# Mutating a nanobody against a bacterial NERD domain-containing protein

Target, a bacterial NERD domain-containing protein: MSELFKRDELKFKGRARQINSFLGLIRRRNITPTDIDGIIDYHGKAFIILEGKYGDAELPKGQKIALENLANAILESKRQVVVIIFRHHVHDINNDIIVSEQIVSDIYYKKKWETITAQKNVIEVIQMFENYCDMNNFKI

Starting nanobody, numbered sequentially rather than by an antibody scheme: QVQLVESGGGLVQVGGSLRLSCVVSGSIESIGKNGWYRQAPGKRREMVADIAVFNLKDYAGSVKGRFTISRDNAKKTSYLQMNNVKPEDTGVYYCRLLESDVYWGQGTQVTVSS

The two are predicted to dock like this:
């Protein structure tokens, strides 16, 4: 395999699966950690936030609010930001999920959630976001 | 406070083309996610096309490749370009905002004649 293909994978898959508890990290006012499955950083000019869900699992209200707050703060700094919710049907927890191939179900952009029915995978939506930025002269 | 007005319907011959427009007025910044639905007499209203963020588009199988949805955010307008129309495309066409609130237009009649 080329070095490029290895950059697209988690370096230590077994290590990533060990993160299963935020015990001891409950903070003041009962604030608890929220995870994010991935972030694409366009050199500080734009950000893509990736969150995956199994099947029809709901986005928990607390996670949804946290994603909104983070995206809104980035937007207020005059950067482009999008939250992409993708859905997978990999039932066996030992099997890998190739994020680029999973279907996008919801997008948060400019303070709005939109449900996506267009049957586009994550990489297609990323490319459409990049094209949108290019067409609107947002240098990313 | 939001109103949707469809226009551009009418009589069109089989194989012809027609462009529908939906102008949105009221207190919204842009048209956003929107869609077109149609209803033939005695049938349920069915989805024809929708357009979402980044121009992500979805179509009913019966119109895919023949119809194109688009929008102009500055004019708060949705468009449905209908090409190669068929008799089964006859019906009343409605635009809809696909936000949390339900907003429908009044409809515009499309009649495909042979």
């Amino acid at each position: 395999m080329s070095e490029l293909f290895k950059r697209d994978e988690l370096k230590f898959k077994g290590r990533a699966r060990q993160i299963n508890s935020f015990l001891g990290l409950i903070r003041r006012r009962n604030i608890t950690p929220t995870d994010i499955d991935g972030i694409i950083d366009y050199h500080g000019k734009a950000f893509i936030i990736l969150e995956g869900k199994y099947g029809d699992a709901e986005l928990p209200k607390g996670q949804k609010i946290a994603l909104e707050n983070l995206a809104n703060a980035i937007l207020e700094s005059k950067r482009q930001v999008v939250v992409i919710i993708f859905r997978h049907h990999v039932h066996d927890i030992n099997n890998d999920i190739i994020v680029s191939e999973q279907i996008v179900s919801d997008i948060y952009y400019k303070k709005k959630w939109e449900t996506i029915t267009a049957q586009k995978n994550v990489i297609e939506v990323i490319q459409m976001f990049e094209n949108y930025c290019d067409m609107n002269n947002f240098k990313i | 406070q939001v109103q949707l007005v469809e226009s551009g319907g009418g009589l069109v011959q089989v194989g012809g083309s027609l462009r529908l427009s939906c102008v949105v007025s009221g207190s919204i910044e842009s048209i956003g996610k929107n869609g077109w639905y149609r209803q033939a007499p005695g049938k349920r209203r069915e989805m024809v096309a929708d357009i979402a963020v980044f121009n992500l588009k979805d179509y009913a199988g019966s119109v895919k490749g023949r119809f194109t949805i688009s929008r102009d955010n500055a004019k708060k307008t949705s468009y449905l370009q209908m090409n190669n129309v068929k008799p089964e495309d006859t019906g009343v066409y409605y635009c809809r905002l696909l936000e949390s609130d339900v907003y429908w237009g009044q409809g515009t009649q499309v009649t495909v004649s042979s």

None of these binders was made or assayed; all structures and binding effects are computed predictions.

## Trial 1: F54->L/E99->Y

Once F54->L/E99->Y was made, the binder was predicted to grip the target far more loosely than the incumbent, the starting design. Binder F54 in CDR2 had nestled among target V82, I107, Y109, M128, F129 and Y132, while binder E99 in CDR3 had formed a salt bridge with target K112. The variant had no reliable bound structure. Losing either the aromatic ring or the charge could have been responsible.

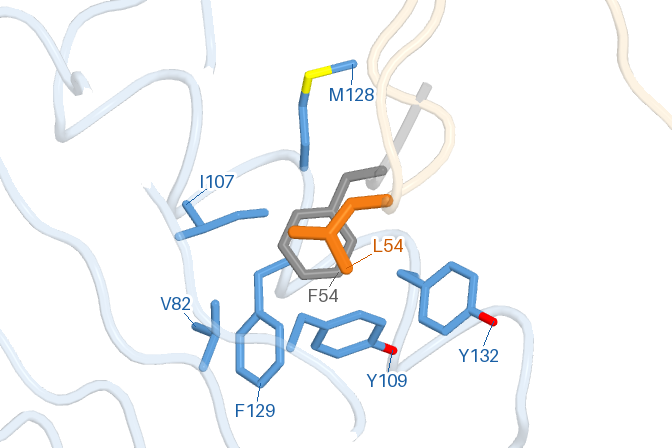
F54->L is shown with target V82, I107, Y109, M128, F129 and Y132, the old side chain in gray, the new in orange and target residues in blue. The close-ups each come from a single predicted structure, whose polar contacts are dashed; the text goes by what most predictions agree on, which may be fewer bonds.

## Trial 2: L56->I

Introduced into the incumbent, L56->I produced a predicted gain in binding and was carried forward. In CDR2, the leucine had lain against target I116, K120, V125 and M128. Isoleucine kept the hydrophobic partners and gave up K120. Its branch near the backbone may have suited this nonpolar surface better, although the contacts alone did not explain the gain.

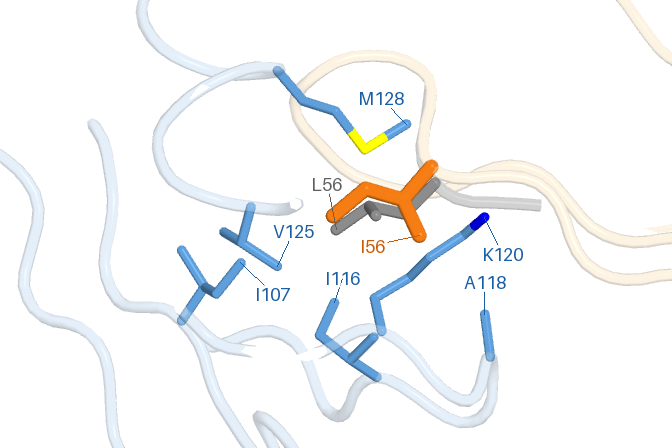
L56->I is shown with target I116, K120, V125 and M128.

## Trial 3: V53->M/D58->L

After V53->M/D58->L, the predicted affinity was much lower. In CDR2, binder V53 had rested against target I107, Y109 and E114, its backbone hydrogen-bonding to E114. Binder D58 had hydrogen-bonded to target T117 and touched A118. The variant could not be placed with confidence. Leucine's side chain cannot hydrogen-bond, but that cost could not be separated from the methionine's.

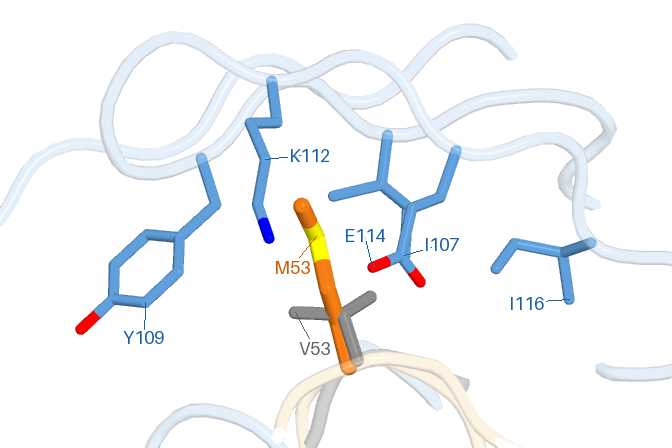
V53->M is shown with target I107, Y109, K112 and E114.

## Trial 4: F54->L/D58->M

For F54->L/D58->M, the computed call was far worse, with no dependable bound arrangement. The pair removed both the binder's ring from the hydrophobic patch around target Y109 and F129 and its carboxylate from target T117. Each position had now featured in an earlier large loss, though neither had been changed alone.

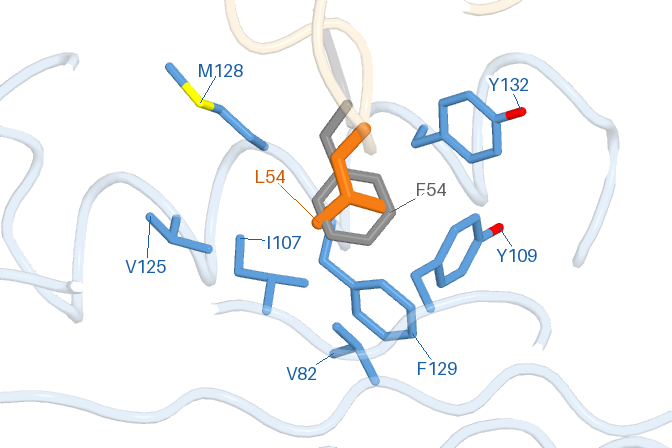
F54->L is shown with target V82, Y109, M128, F129 and Y132.

## Trial 5: K33->Y/N55->M/I56->V

With K33->Y/N55->M/I56->V, the modelled binder appeared to bind much less tightly. Binder K33 in CDR1 had lain along target E114 and hydrogen-bonded to the backbone of T115. Binder N55 had only grazed target M128, whereas I56 had covered target I116, V125 and M128. No credible complex emerged. Tyrosine may have been a poor substitute for the flexible lysine, or valine too short for its patch.

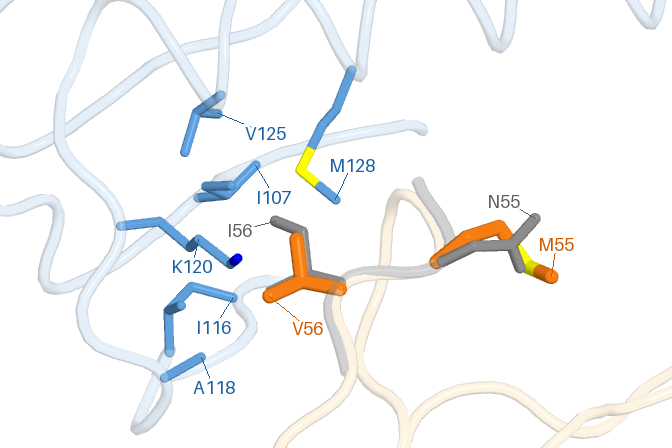
I56->V and N55->M, laid onto the earlier design's placement, are shown with target I116, V125 and M128.

## Trial 6: F54->D/N55->D/I56->R

Once F54->D/N55->D/I56->R was made, the binder was expected to hold the target far more loosely, and its position became uncertain. This stretch of CDR2 had faced nonpolar target side chains, including V82, V125, M128 and F129. Burying charges there would mean stripping away their water with little compensation, a plausible reason for the loss.

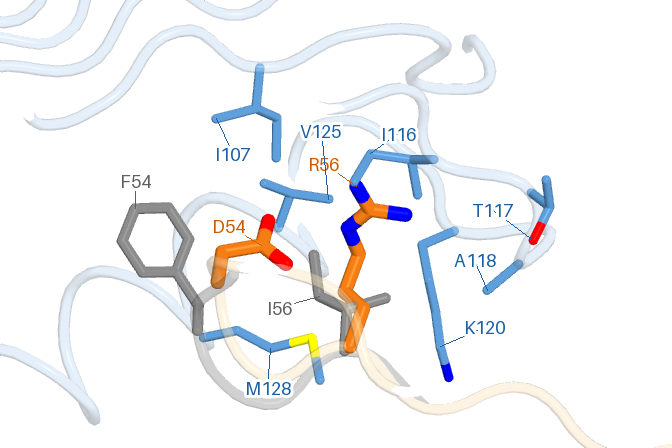
F54->D and I56->R, laid onto the earlier design's placement, are shown with target I107, I116, V125 and M128.

## Trial 7: A52->Y/I56->L

Introduced into the incumbent, A52->Y/I56->L produced a large predicted loss, leaving no trustworthy complex. Binder A52 in CDR2 had just brushed target E114 and I116. Leucine at binder position 56 had been compatible with a bound structure in the starting design, so suspicion fell on the tyrosine, which may have lacked room.

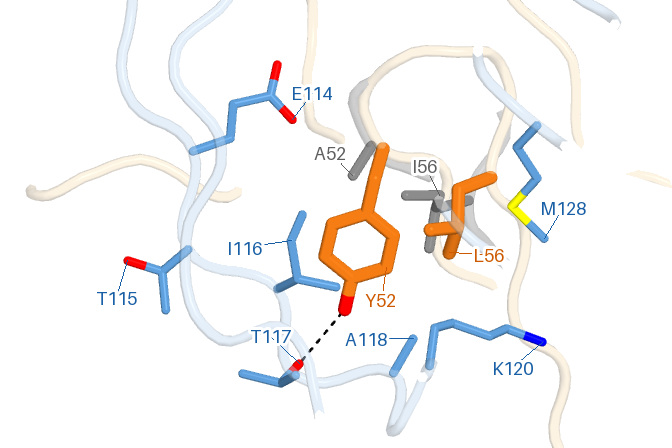
A52->Y and I56->L are shown with target E114, I116, K120 and M128.

## Trial 8: V53->M

After V53->M alone, the predicted affinity was lower. Methionine kept valine's contacts with target I107, Y109 and E114, including the backbone hydrogen bond, and also reached target K112. Binder D58 settled against target T117 as well. The added contacts brought no benefit, perhaps because compact valine fitted the strand surface with less flexibility to lose. The milder setback suggested that D58->L had contributed in trial 3.

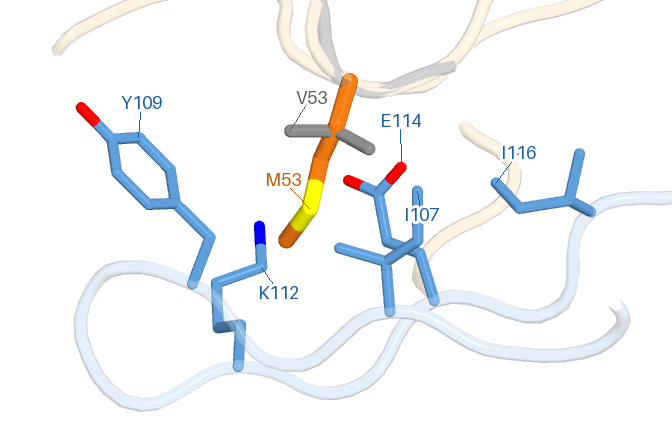
V53->M is shown with target I107, Y109, K112 and E114.

## Trial 9: I31->L/N34->M

For I31->L/N34->M, the computed call was better, and this variant became the incumbent. Neither CDR1 residue had touched the target consistently. Afterwards, binder L31 skimmed target K112 and M34 still made no lasting contact, but binder S30 gained backbone and side-chain hydrogen bonds to target K112. The benefit may therefore have come indirectly from reshaping the loop, with neither mutation's share established.

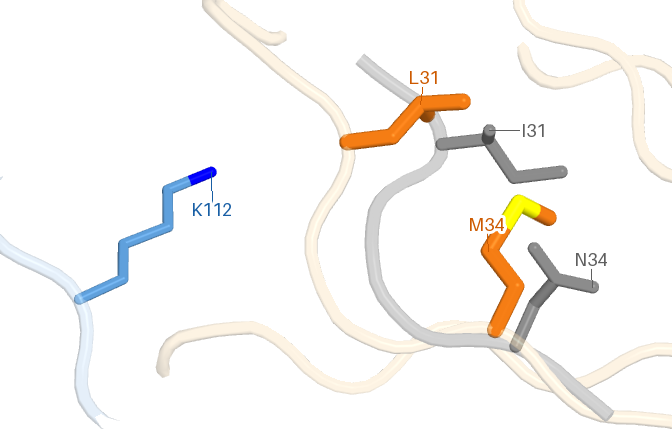
I31->L and N34->M are shown with target K112.

## Trial 10: V53->M/D58->E/E99->N

With V53->M/D58->E/E99->N, the modelled binder appeared to bind much less tightly. Binder M53 again reached target K112, and E58 preserved the contacts with target T117 and A118. Neutral N99, however, lost the salt bridge to target K112. Binder S30 also lost its hydrogen bonds to that lysine, and binder K33 switched its hydrogen bond from the target's T115 backbone to T117. These disruptions probably compounded the methionine's earlier penalty.

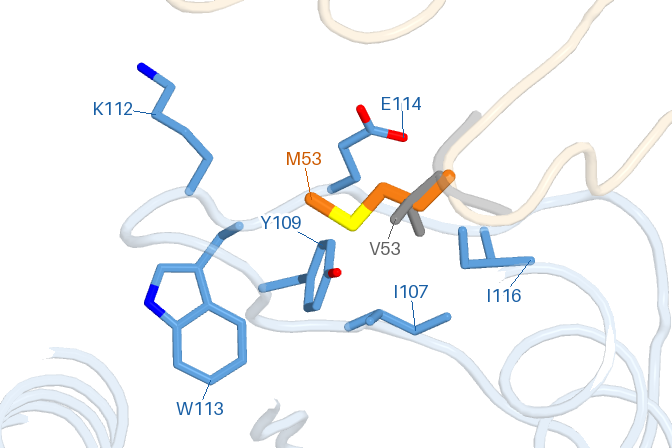
V53->M is shown with target I107, Y109, K112 and E114.

## Trial 11: G32->W/E99->S

Once G32->W/E99->S was made, the predicted grip was far looser than the incumbent's. Binder G32 in CDR1 had scarcely touched target K112 and E114; tryptophan spread across target Y109, K110 and K112 and hydrogen-bonded to E114. Binder S99 offered target K112 a backbone hydrogen bond in place of the salt bridge. Binder K33 formed a salt bridge with target E114 but released the T115 backbone, and binder S30 lost its hydrogen bonds to target K112. The new contacts apparently could not replace the old polar network.

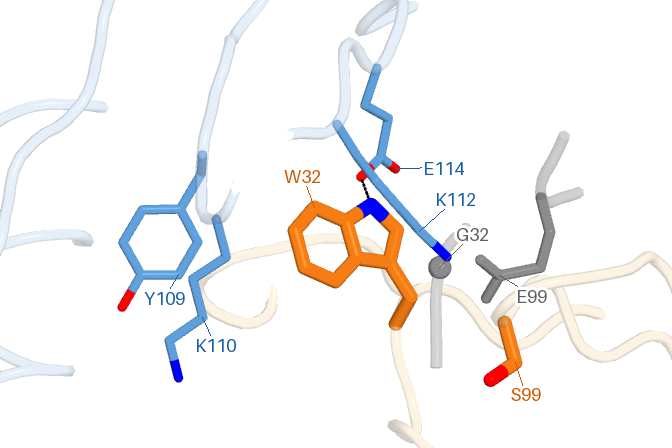
G32->W and E99->S are shown with target Y109, K110, K112 and E114.

## Trial 12: L31->Q/G32->W/F54->Y

Introduced into the incumbent, L31->Q/G32->W/F54->Y produced a large predicted loss, with no convincing bound structure. Binder L31 and G32 had both sat lightly against target K112. Tryptophan may have crowded CDR1, while tyrosine added a polar hydroxyl to the ring that had occupied the target's hydrophobic patch. The individual effects remained unresolved.

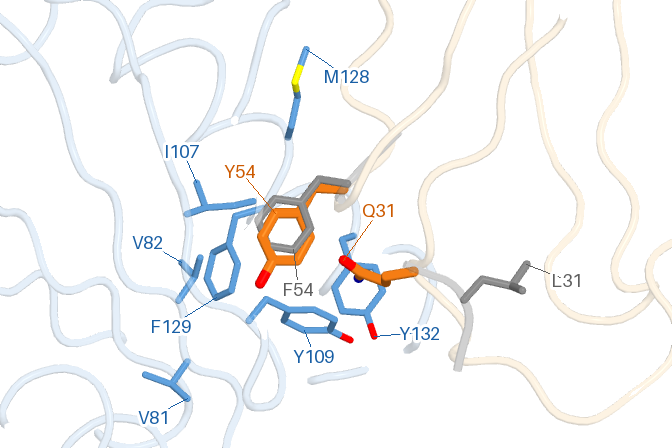
F54->Y and L31->Q are shown with target V82, Y109, F129 and Y132.

## Trial 13: V53->N/I56->L/E99->Q

After V53->N/I56->L/E99->Q, the predicted affinity was much lower. Binder N53 added a hydrogen bond to target E114 but lost I107, and the backbone of binder K33 also bonded to E114. Binder L56 extended to target A118 and K120. Binder Q99 still touched target K112, without a salt bridge. Losing that charge pair and a hydrophobic contact, while undoing trial 2, plausibly outweighed the additions.

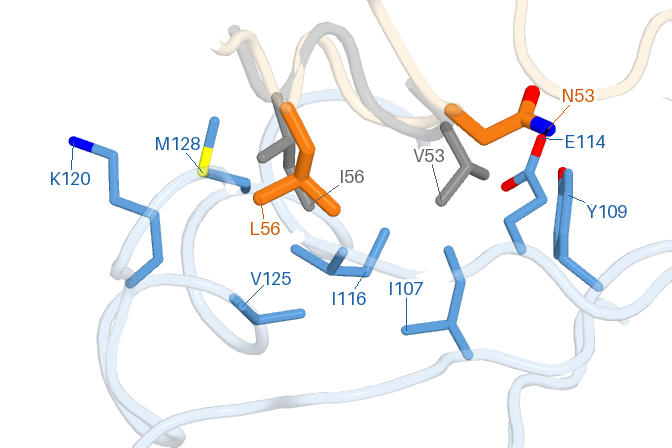
V53->N and I56->L are shown with target I107, Y109, E114, I116 and K120.

## Trial 14: E29->D/E99->D/V102->D

For E29->D/E99->D/V102->D, the computed call was better, making this the new incumbent. The shorter D99 kept the salt bridge to target K112 and also lay against that side chain, while binder D50 regained a hydrogen bond to target T117 seen in the starting design. Binder positions 29 in CDR1 and 102 in CDR3 made no persistent contact before or after. A snugger charge pair was a reasonable explanation, but D99 was not tried alone.

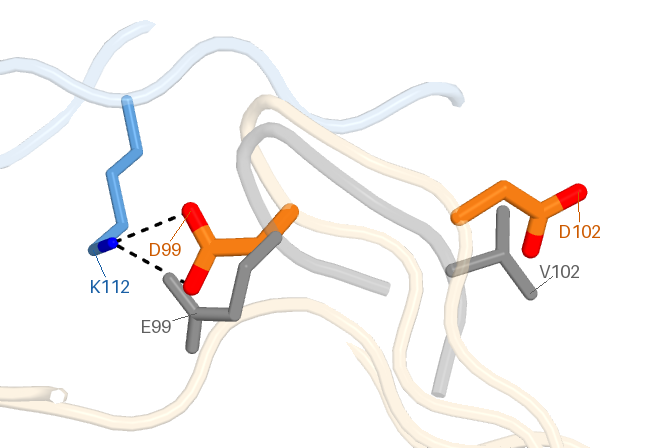
E99->D and V102->D are shown with target K112.

## Trial 15: G32->A/K33->R

With G32->A/K33->R, the modelled binder appeared to bind less tightly. Binder R33 kept the hydrogen bond to the target's T115 backbone and added a salt bridge with E114. Binder A32 lost glycine's light contacts, while L31 met target Y109 and K110. Elsewhere, binder D50 lost its hydrogen bond to target T117, and binder D58 and D99 lost their close packing with target T117 and K112, respectively. Local gains in CDR1 seemed to come at the other loops' expense.

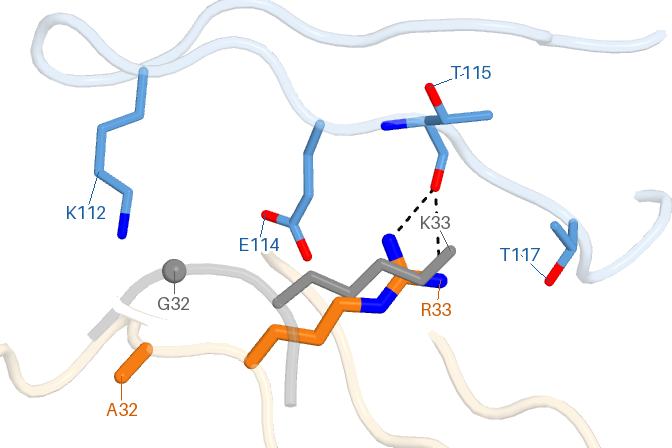
K33->R and G32->A are shown with target K112, E114, T115 and T117.

## Trial 16: K33->Y/A52->P/F54->Y

Once K33->Y/A52->P/F54->Y was made, the binder was predicted to grip far more loosely, and no reliable placement was found. The mutations replaced the binder lysine bonded to target T115, put a rigid proline beside target E114 and I116, and added a hydroxyl to the ring facing target F129 and Y132. Any of these could have disturbed the fit.

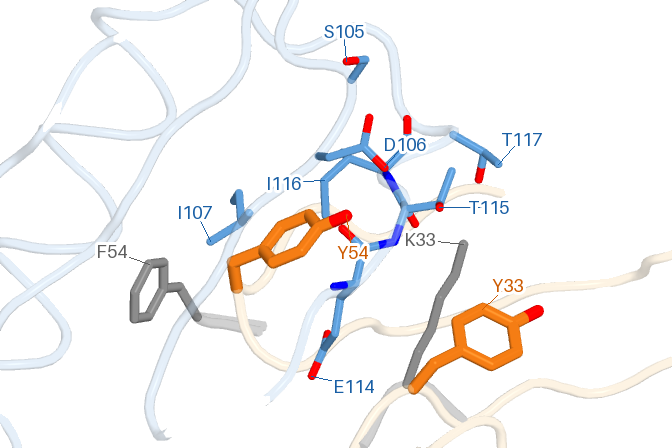
F54->Y and K33->Y, laid onto the earlier design's placement, are shown with target I107, E114, T115 and I116.

## What the predictions favored

The best design came from trial 14 and carried E29->D/I31->L/N34->M/L56->I/E99->D/V102->D. It was predicted to bind far better than the starting nanobody, although its modelled interface was only moderately certain.

Final sequence: QVQLVESGGGLVQVGGSLRLSCVVSGSIDSLGKMGWYRQAPGKRREMVADIAVFNIKDYAGSVKGRFTISRDNAKKTSYLQMNNVKPEDTGVYYCRLLDSDDYWGQGTQVTVSS

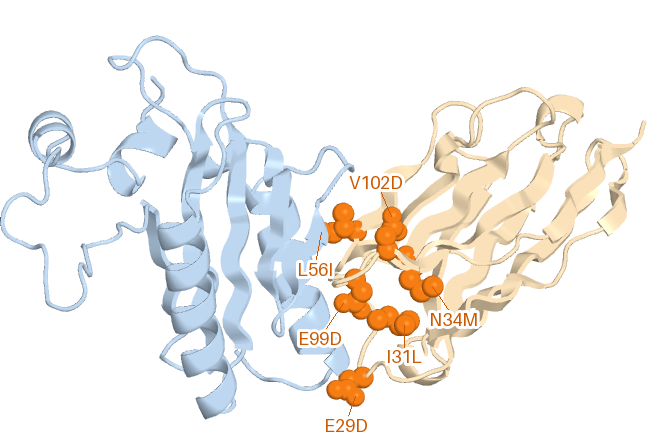
The final complex is shown with the target in pale blue, the binder in pale orange and the side chains that differ from the start as orange spheres.

The predictions favored a hydrophobic CDR2 core: compact valine at binder position 53 against target I107, Y109 and E114; phenylalanine at 54 among target V82, Y109, M128, F129 and Y132; and isoleucine at 56 against target I116, V125 and M128. Positions 53 and 56 had the support of single mutations, whereas F54 was only replaced in combinations, all with large predicted losses.

Around this core, the favored binder placed K33 at the target's T115 backbone, D50 and D58 at target T117, and an acid at position 99, aspartate in the best design, opposite target K112. The predictions argued against neutralizing that acid, putting charges into the hydrophobic core, making position 58 nonpolar or enlarging binder G32 and A52, though these cautions all came from combined mutations. Throughout, they favored preserving the existing polar network over simply adding contacts.